# Side-chain changes in a minibinder against a dienelactone hydrolase domain

The starting design is a 79-residue minibinder directed at a dienelactone hydrolase domain-containing protein from Alphaproteobacteria. Nothing here is measured in a laboratory: every structure and every effect on binding is a computed prediction.

Target sequence: MGEFIEIAAKGGAFQAFLSLPAAGTGPGVVVLPEIYNVNDWVRAVCDLYSEAGYVALAPDVFWRHEPNLYMAYNPENQQRGRKLATELDTELALDDLDACFSFLRKSSHTNGKVGVVGYCLGGQLAYLSATRRNPDASSVYYGTRIQHHVHEARTIRCPTDIHFGELDQSVPVSAAAEIEAVTKDMPHVSVYVYEQAPHAFGRFGHPPYRPGASGLALQRTHDLFSKALR

Starting binder sequence: MFKKKLKKLIKKLMKLMKKSGKNKKTYKQLEAIFDRLYKILKDSGSEVGIFFFETSNGKLTLIAFDENKREKFEVDKDD

Folding the sequences together gives this model.
């Protein structure tokens, strides 16, 4: 369905999984991975967005440490991915994300509009791209460490949805209330808390997936992108 | 039978998604429908992601999605 392509970046190049819609064109969406990098789940997310008409791109976020890492869901890779996420240079990761935005905006496959969606670590990066960079829309799923960046929500210019699981033990739900308070007068920023949803509730096909919460969040993401990127 | 069950739920999903002024009750009903869709698909042997969207033709499309197959279910929004 999709294929890997090379994206030029500061100090080198990295691989990114590209999935095109059947029509061959559509708005761009960068899909930012969990700590497991561009595994089969993230590739399936790209294919899901391309089925909905988007040009989806998922970058190798760990290429500066070890290029082309594939990490299946198991405890050893969870440990490995947590370590990599801790060592990740956030500003360099956002620079790599900017390279993805530039690629999509210039591609003949897009209309020059680009959104970002991210999960866990990718949620952190999607949130920080909205606060520090220039995507046309951002959808944030249980973004790790965003509780340390609450005040940055005041700088968000693009339409942004931030999704929290009520029972998330990695991303405290109290951050949802704090971000909502800071963005009270910013109608382009929406914060959603999903009752009974744990961390990674959006990971279809894998625990701890919650189909109701995930389905609603995905619909909200599609609504966000269809409005902002067209 | 299987497709008939799915079509009924897709039509319910369509009606709820098209309501103007959605409230918390409407969003909980949407979550419940996604849970039911998943259970039907899982009971048929598919552990899939579910994505629901409206095409430019006004058709509502549900994609049941896994690593090995993709299934589309389309319903006219007029029934």
């Amino acid at each position: 369905m999709g294929e890997f392509i090379e994206i030029a970046a500061k100090g080198g190049a990295f691989q990114a999984f590209l999935s095109l819609p059947a029509a061959g064109t559509g708005p761009g969406v960068v899909v930012l991975p969990e700590i497991y990098n561009v595994n089969d789940w993230v590739r399936a997310v790209c294919d899901l967005y391309s089925e909905a008409g988007y040009v989806a791109l998922a970058p190798d976020v760990f290429w500066r440490h070890e290029p082309n890492l594939y990490m299946a869901y198991n405890p050893e890779n969870q440990q490995r991915g947590r370590k990599l996420a801790t060592e990740l240079d956030t500003e360099l990761a956002l620079d790599d994300l900017d390279a993805c935005f530039s690629f999509l905006r210039k591609s003949s496959h897009t209309n020059g509009k680009v959104g970002v969606v991210g999960y866990c670590l990718g949620g952190q990066l999607a949130y920080l791209s909205a606060t520090r960079r220039n995507p046309d829309a951002s959808s944030v799923y249980y973004g790790t460490r965003i509780q340390h960046h609450v005040h940055e929500a005041r700088t968000i210019r693009c339409p942004t949805d931030i999704h929290f699981g009520e029972l998330d033990q990695s991303v405290p739900v109290s951050a949802a209330a704090e971000i909502e308070a800071v963005t009270k007068d910013m109608p382009h920023v929406s914060v959603y808390v999903y009752e009974q949803a744990p961390h990674a509730f959006g990971r279809f096909g894998h625990p701890p997936y919650r189909p109701g919460a995930s389905g609603l969040a995905l619909q909200r993401t599609h609504d966000l992108f269809s409005k902002a990127l067209r | 039978m299987f497709k008939k069950k799915l079509k009924k739920l897709i039509k319910k999903l369509m009606k709820l998604m098209k309501k103007s002024g959605k409230n918390k009750k409407t969003y909980k009903q949407l979550e419940a429908i996604f849970d039911r869709l998943y259970k039907i698909l899982k009971d048929s042997g598919s552990e899939v992601g579910i994505f629901f969207f409206e095409t430019s033709n006004g058709k509502l499309t549900l994609i049941a999605f896994d690593e090995n197959k993709r299934e589309k279910f389309e319903v006219d929004k007029d029934d």

The binder's second helix lies along target residues Tyr209 to Arg220, presenting Tyr27, Glu31, Phe34, Asp35 and Tyr38. Its strands cover a neighbouring helical surface, where binder Phe51, Phe53 and Phe65 meet a patch that includes target Leu48, Ala52 and Leu218. Binder Lys28, Arg70 and Lys72 form salt bridges with target Glu195, Asp47 and Glu51, respectively.

## Step 1. F52W and F65I

Relative to the starting design, this variant is predicted to bind about the same. Binder Trp52 rests on target Gln219, which Phe52 only grazes, while Ile65 retains the contacts of Phe65 and adds target Glu51. The extra contact brings no evident benefit, and neither mutation is kept.

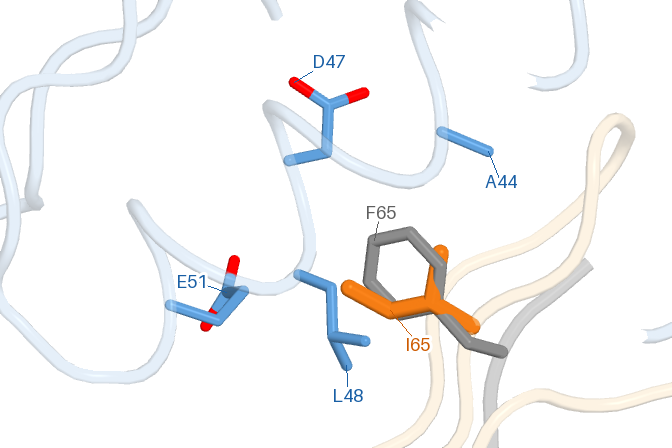
F65I beside target Ala44, Asp47, Leu48 and Glu51, with the old side chain gray, the new one orange and target residues blue. In every panel, a dashed line is a polar contact in that particular model; the text counts only contacts that most of the models share.

## Step 2. E31Q, G49L, F65L and R70D

This variant's computed affinity is far lower than that of the starting design. It cannot be placed reliably on the target, so its contacts are unknown. R70D puts an acid where the binder pairs with target Asp47, making repulsion plausible, although any of the mutations could contribute.

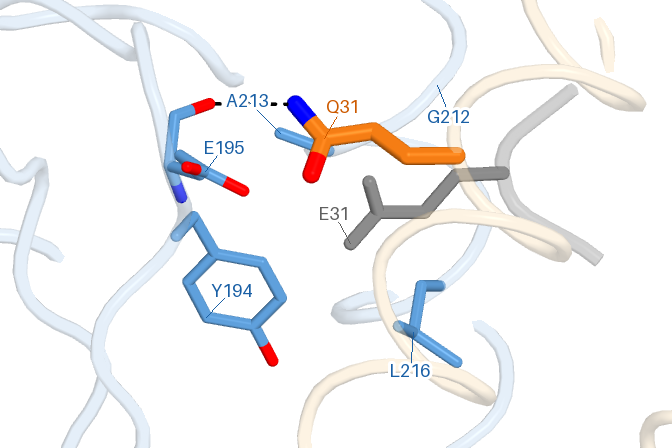
E31Q with target Gly212, Ala213 and Leu216.

## Step 3. Y27S, K28R, F52Y and N68K

This version is predicted to bind more tightly than the starting design and becomes the best design so far. Binder Tyr52 settles against target Leu48, Ala52, Leu218 and His222, taking over much of the largely nonpolar patch from binder Phe51 and Phe53. Ser27 replaces tyrosine packing with a hydrogen bond to target Arg220, Arg28 preserves the bridge to target Glu195, and Lys68 makes no lasting contact. Binder Gly49 also gains a backbone hydrogen bond to target Tyr209. Tyr52 is an attractive explanation, but its effect is not isolated.

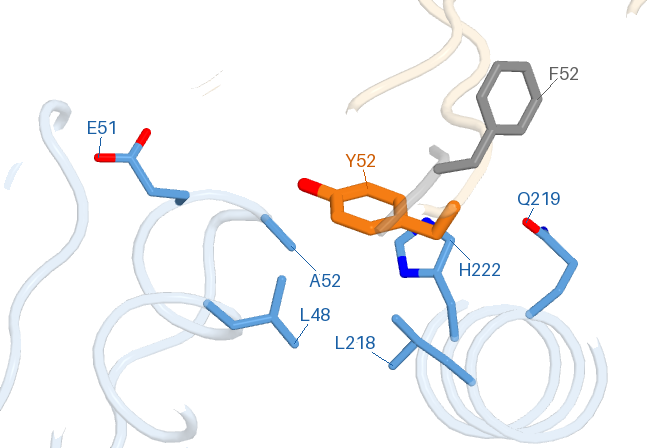
F52Y among target Leu48, Ala52, Leu218, Gln219 and His222.

## Step 4. E31D and E67Q

For this variant, predicted affinity falls sharply relative to the best design so far. The shorter binder Asp31 trades packing for a salt bridge to target Arg210 and hydrogen bonds to the backbone of target Gly212 and Ala213. Meanwhile, binder Asp35 loses its bond to Gly212, and Gln67 leaves target Phe204. The new polar contacts apparently fail to repay these losses.

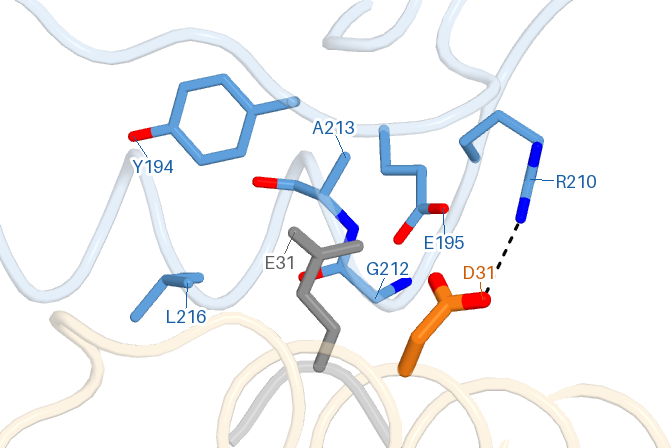
E31D near target Arg210, Gly212, Ala213 and Leu216.

## Step 5. L30I and F53M

The prediction for these mutations is improved binding over the best design so far, and both are carried forward. Binder Ile30 still lies against target Leu216, and Met53 keeps the packing and backbone hydrogen bond to target Gln219. Binder Lys72 gains packing against target Glu51, but such similar contacts do little to explain the improvement.

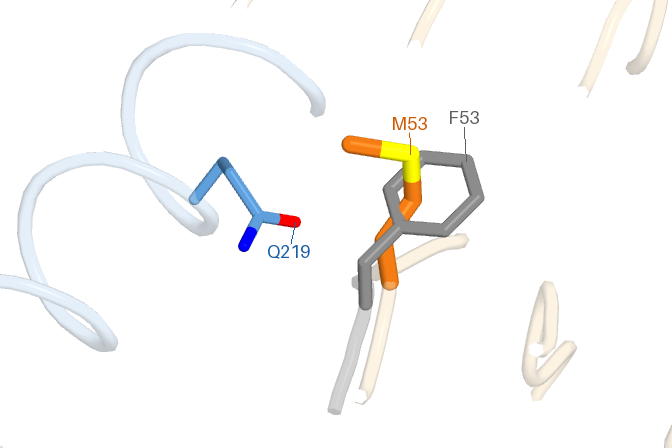
F53M next to target Gln219.

## Step 6. V48P and F65K

Compared with the best design so far, this pair is expected to bind worse. Binder Pro48 only brushes target Tyr209. Lys65 forms a salt bridge with target Glu51 but gives up the ring's packing across target Asp47, Leu48, Glu51 and Phe204, while binder Arg70 switches from Asp47 to Glu51. A charge pair seems a poor substitute for that broad cover.

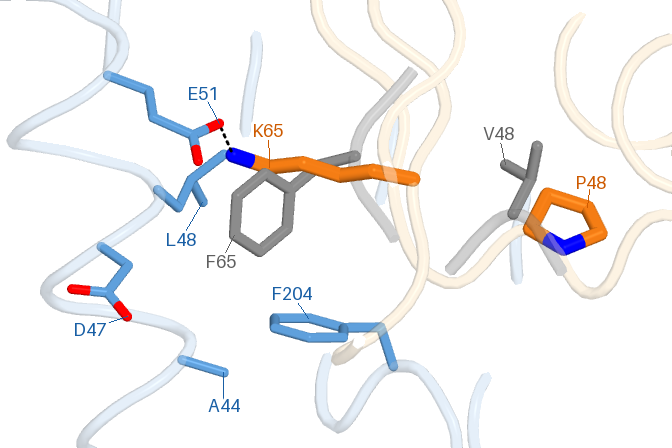
F65K and V48P with target Asp47, Leu48, Glu51 and Phe204.

## Step 7. G21P and V48P

Modelled affinity appears about the same as that of the best design so far, which stays in place. Binder Pro21 preserves the backbone hydrogen bond to target Arg220, and Pro48 hardly reaches the target. Both loops seem to tolerate proline's restricted backbone.

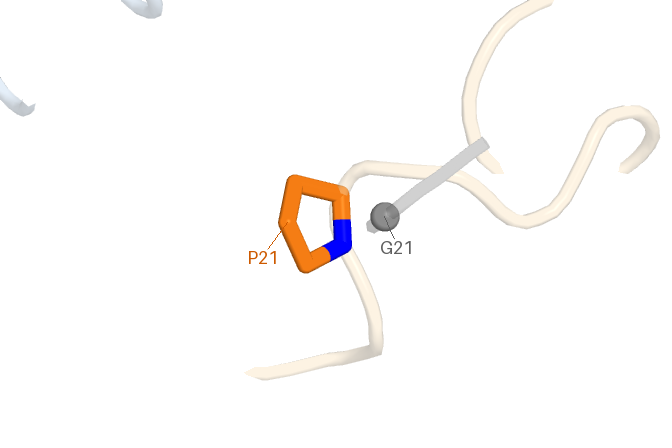
G21P, with no target residue near enough to be drawn.

## Step 8. E31L, I50N, F51G and M53K

This variant is predicted to bind far less tightly than the best design so far. No dependable arrangement of the complex emerges. Binder Ile50 had been covering target Leu48, Phe204 and Leu218, a surface ill suited to polar asparagine, and glycine at 51 may loosen the strand. The individual effects cannot be separated.

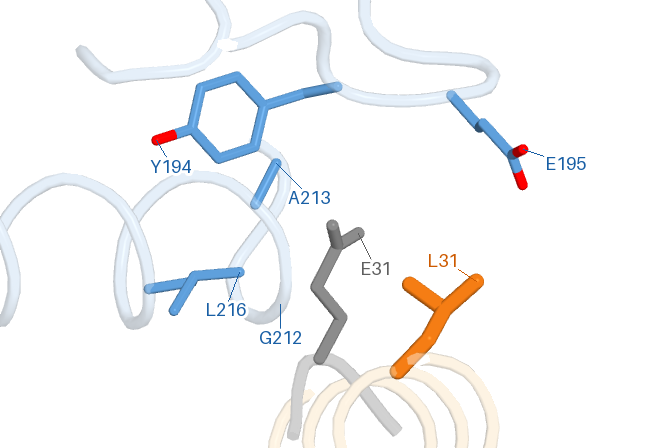
E31L, with the variant laid onto the earlier design's pose, near target Gly212, Ala213 and Leu216.

## Step 9. G49A and F65K

With these mutations, computed affinity drops below that of the best design so far. Binder Ala49 keeps the backbone bond to target Tyr209. Lys65 now touches target Ala44 and bonds to its backbone, abandoning the surface that Phe65 covers. As in step 6, losing the ring is the likelier cause.

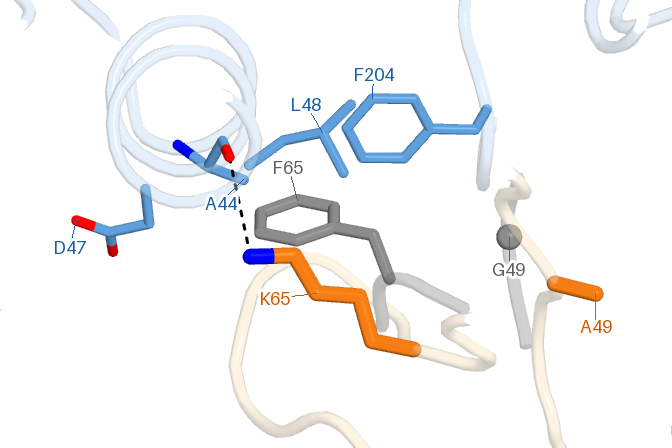
F65K and G49A, with the old binder laid onto the new pose, beside target Ala44, Asp47, Leu48 and Phe204.

## Step 10. E31M and F51G

Here the prediction is weakened binding relative to the best design so far. Binder Met31 touches the same target residues as Glu31, and position 51 makes little contact before or after. However, binder Ile50 loses its hold on target Leu48 and Phe204, perhaps because a neighbouring glycine makes the strand more flexible.

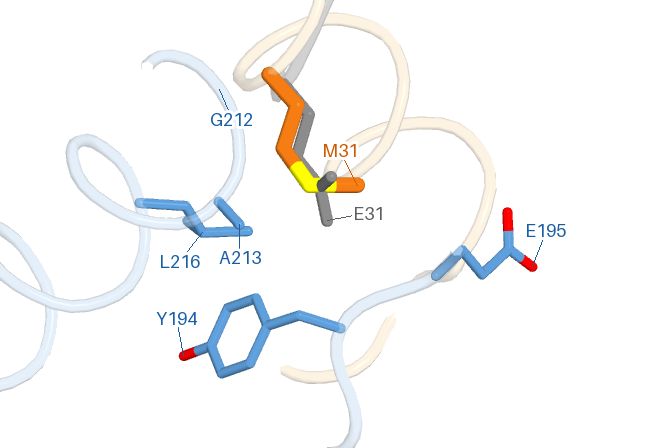
E31M alongside target Gly212, Ala213 and Leu216.

## Step 11. R28N and E67D

Against the best design so far, this variant is expected to bind worse. Neutral Asn28 loses the salt bridge to target Glu195, although binder Lys24 takes it up. Asp67 keeps a hydrogen bond to target His206 but moves from target Phe204 toward Asp40 and Trp41. Either the lost arginine or the closeness of like charges could be responsible.

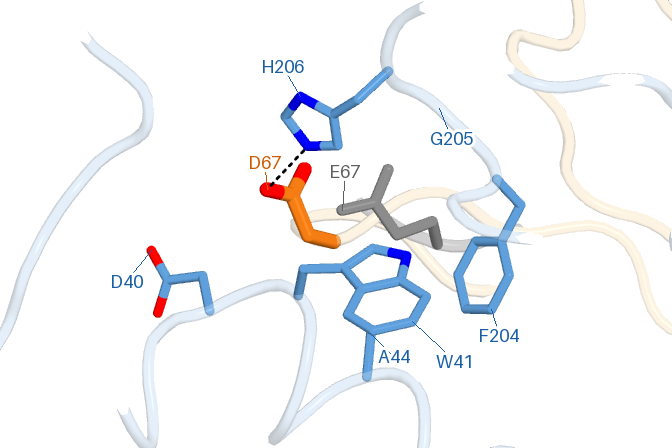
E67D among target Asp40, Trp41, Phe204 and His206.

## Step 12. F34H and Y38W

Modelled affinity is lower than that of the best design so far. Binder Trp38 retains the contacts with target Tyr209 and Pro211, whereas the smaller, more polar His34 keeps target Gly215 but loses Leu216. Binder Tyr52 also parts from target Leu218, and Met53 loses its backbone bond to target Gln219, suggesting a wider loosening.

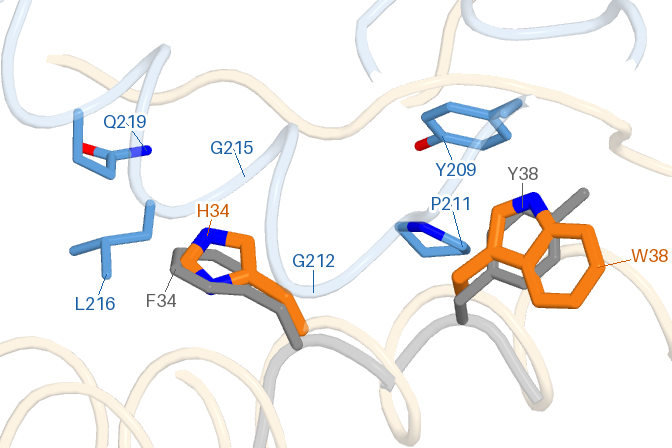
F34H and Y38W with target Tyr209, Pro211, Gly215 and Leu216.

## Step 13. V48P and M53F

This binder is predicted to hold the target more tightly than the best design so far, and both mutations are kept. Pro48 has no stable target contact, and the restored Phe53 meets target Gln219 as methionine does. Elsewhere, binder Ile50 gains target Ser214, and binder Lys72 adds a backbone hydrogen bond to target Glu51. Proline may steady the loop, but it brings no gain alongside G21P in step 7, so the cause remains uncertain.

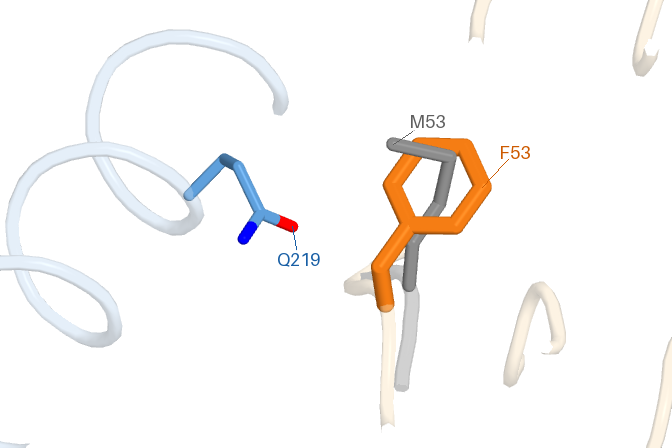
M53F beside target Gln219.

## Step 14. M17Q, F34E, Y52W and R70K

For this variant, expected affinity falls steeply from that of the best design so far. Binder Gln17 and Glu34 both lose target Leu216. Trp52, possibly too bulky for the tyrosine's site, lies on target Gln219, which binder Phe53 relinquishes. Lys70 pairs with target Glu51 in place of Asp40 and Asp47. With so much disturbed, no single mutation can be blamed.

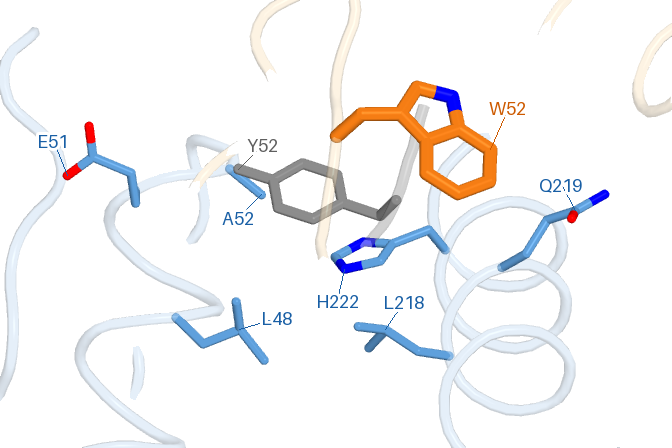
Y52W with target Leu48, Ala52, Leu218, Gln219 and His222.

## Step 15. G21P and F65K

The prediction is greatly weakened binding relative to the best design so far. Binder Pro21 keeps its bond to target Arg220, but Lys65 merely skims target Ala44. The binder shifts, separating its Gly49 from target Tyr209 and its Ile50 from target Leu48. Since G21P is tolerated in step 7, F65K is the stronger suspect.

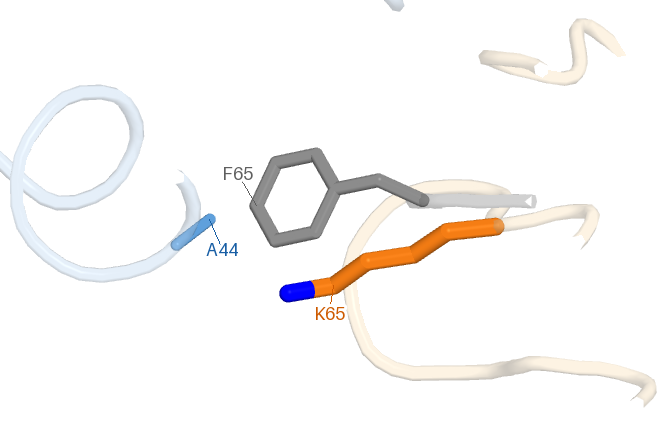
F65K near target Ala44, with the old binder laid onto the new pose.

## Step 16. I30L, I50S, E54Q and F65Y

Relative to the best design so far, this combination is predicted to bind far worse. Binder Leu30 still meets target Leu216, and position 54 remains peripheral. Small, polar Ser50 retains target Phe204 but loses Leu48, Ser214 and Leu218, while binder Tyr65 loses Phe204. Reduced cover of the nonpolar patch is a reasonable explanation.

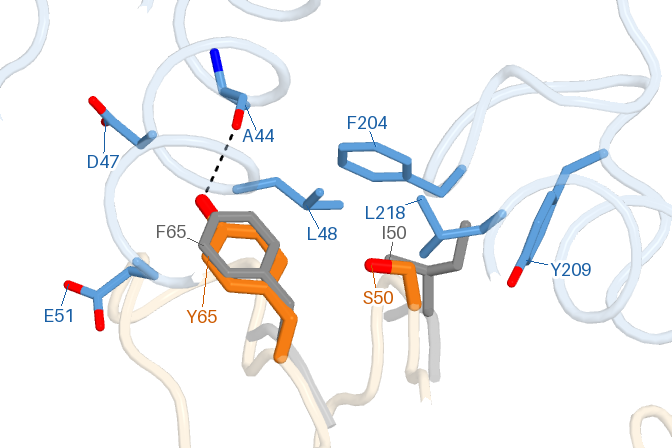
F65Y and I50S among target Asp47, Leu48, Glu51, Phe204 and Leu218.

## Step 17. Y38F and F65K

Computed affinity is much lower than that of the best design so far. Binder Phe38 stays against target Tyr209 and Pro211 without the hydroxyl. Lys65 again exchanges broad packing for a salt bridge to target Glu51. Every variant carrying F65K fares worse, which implicates it even though it never appears alone.

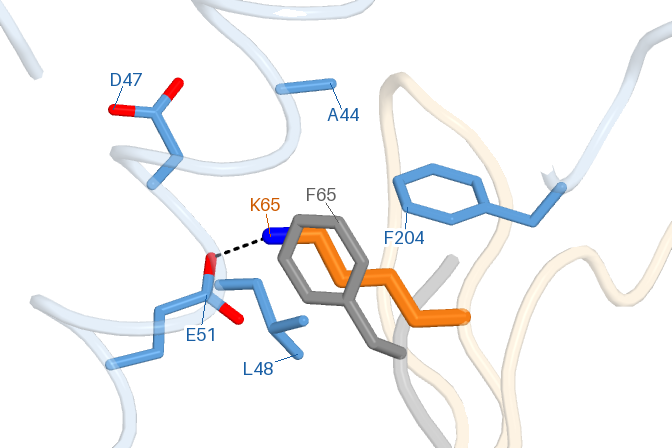
F65K beside target Asp47, Leu48, Glu51 and Phe204.

## The final design and what the target asks of a binder

The best design overall comes from step 13 and is predicted to bind far better than the start. It carries Y27S, K28R, L30I, V48P, F52Y and N68K, with position 53 back at phenylalanine.

Final binder sequence: MFKKKLKKLIKKLMKLMKKSGKNKKTSRQIEAIFDRLYKILKDSGSEPGIFYFETSNGKLTLIAFDEKKREKFEVDKDD

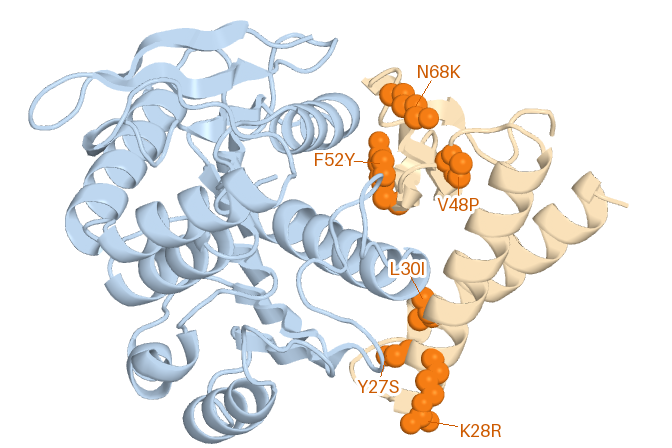
The final complex, with the target pale blue, the binder pale orange and side chains that differ from the start as orange spheres.

Because the mutations come in groups, preferences at single positions are inferences. The predictions favor nonpolar and aromatic cover around target Leu48, Phe204 and Leu218, supplied by binder Ile50, Tyr52 and Phe65. Along the binder's second helix, they favor hydrophobic Ile30 and Phe34 against target Leu216, an aromatic residue at 38 against target Tyr209, and Glu31 and Asp35 beside target Gly212. Polar partners complete the interface: binder Ser27 for target Arg220, binder Arg28 for target Glu195, and binder Arg70 for target Asp40 and Asp47.

The predictions disfavor binders with lysine at 65, polar residues at 34 or 50, glycine at 51, or a replacement for arginine at 70. On this surface, they favor keeping broad packing over trading it for a new salt bridge.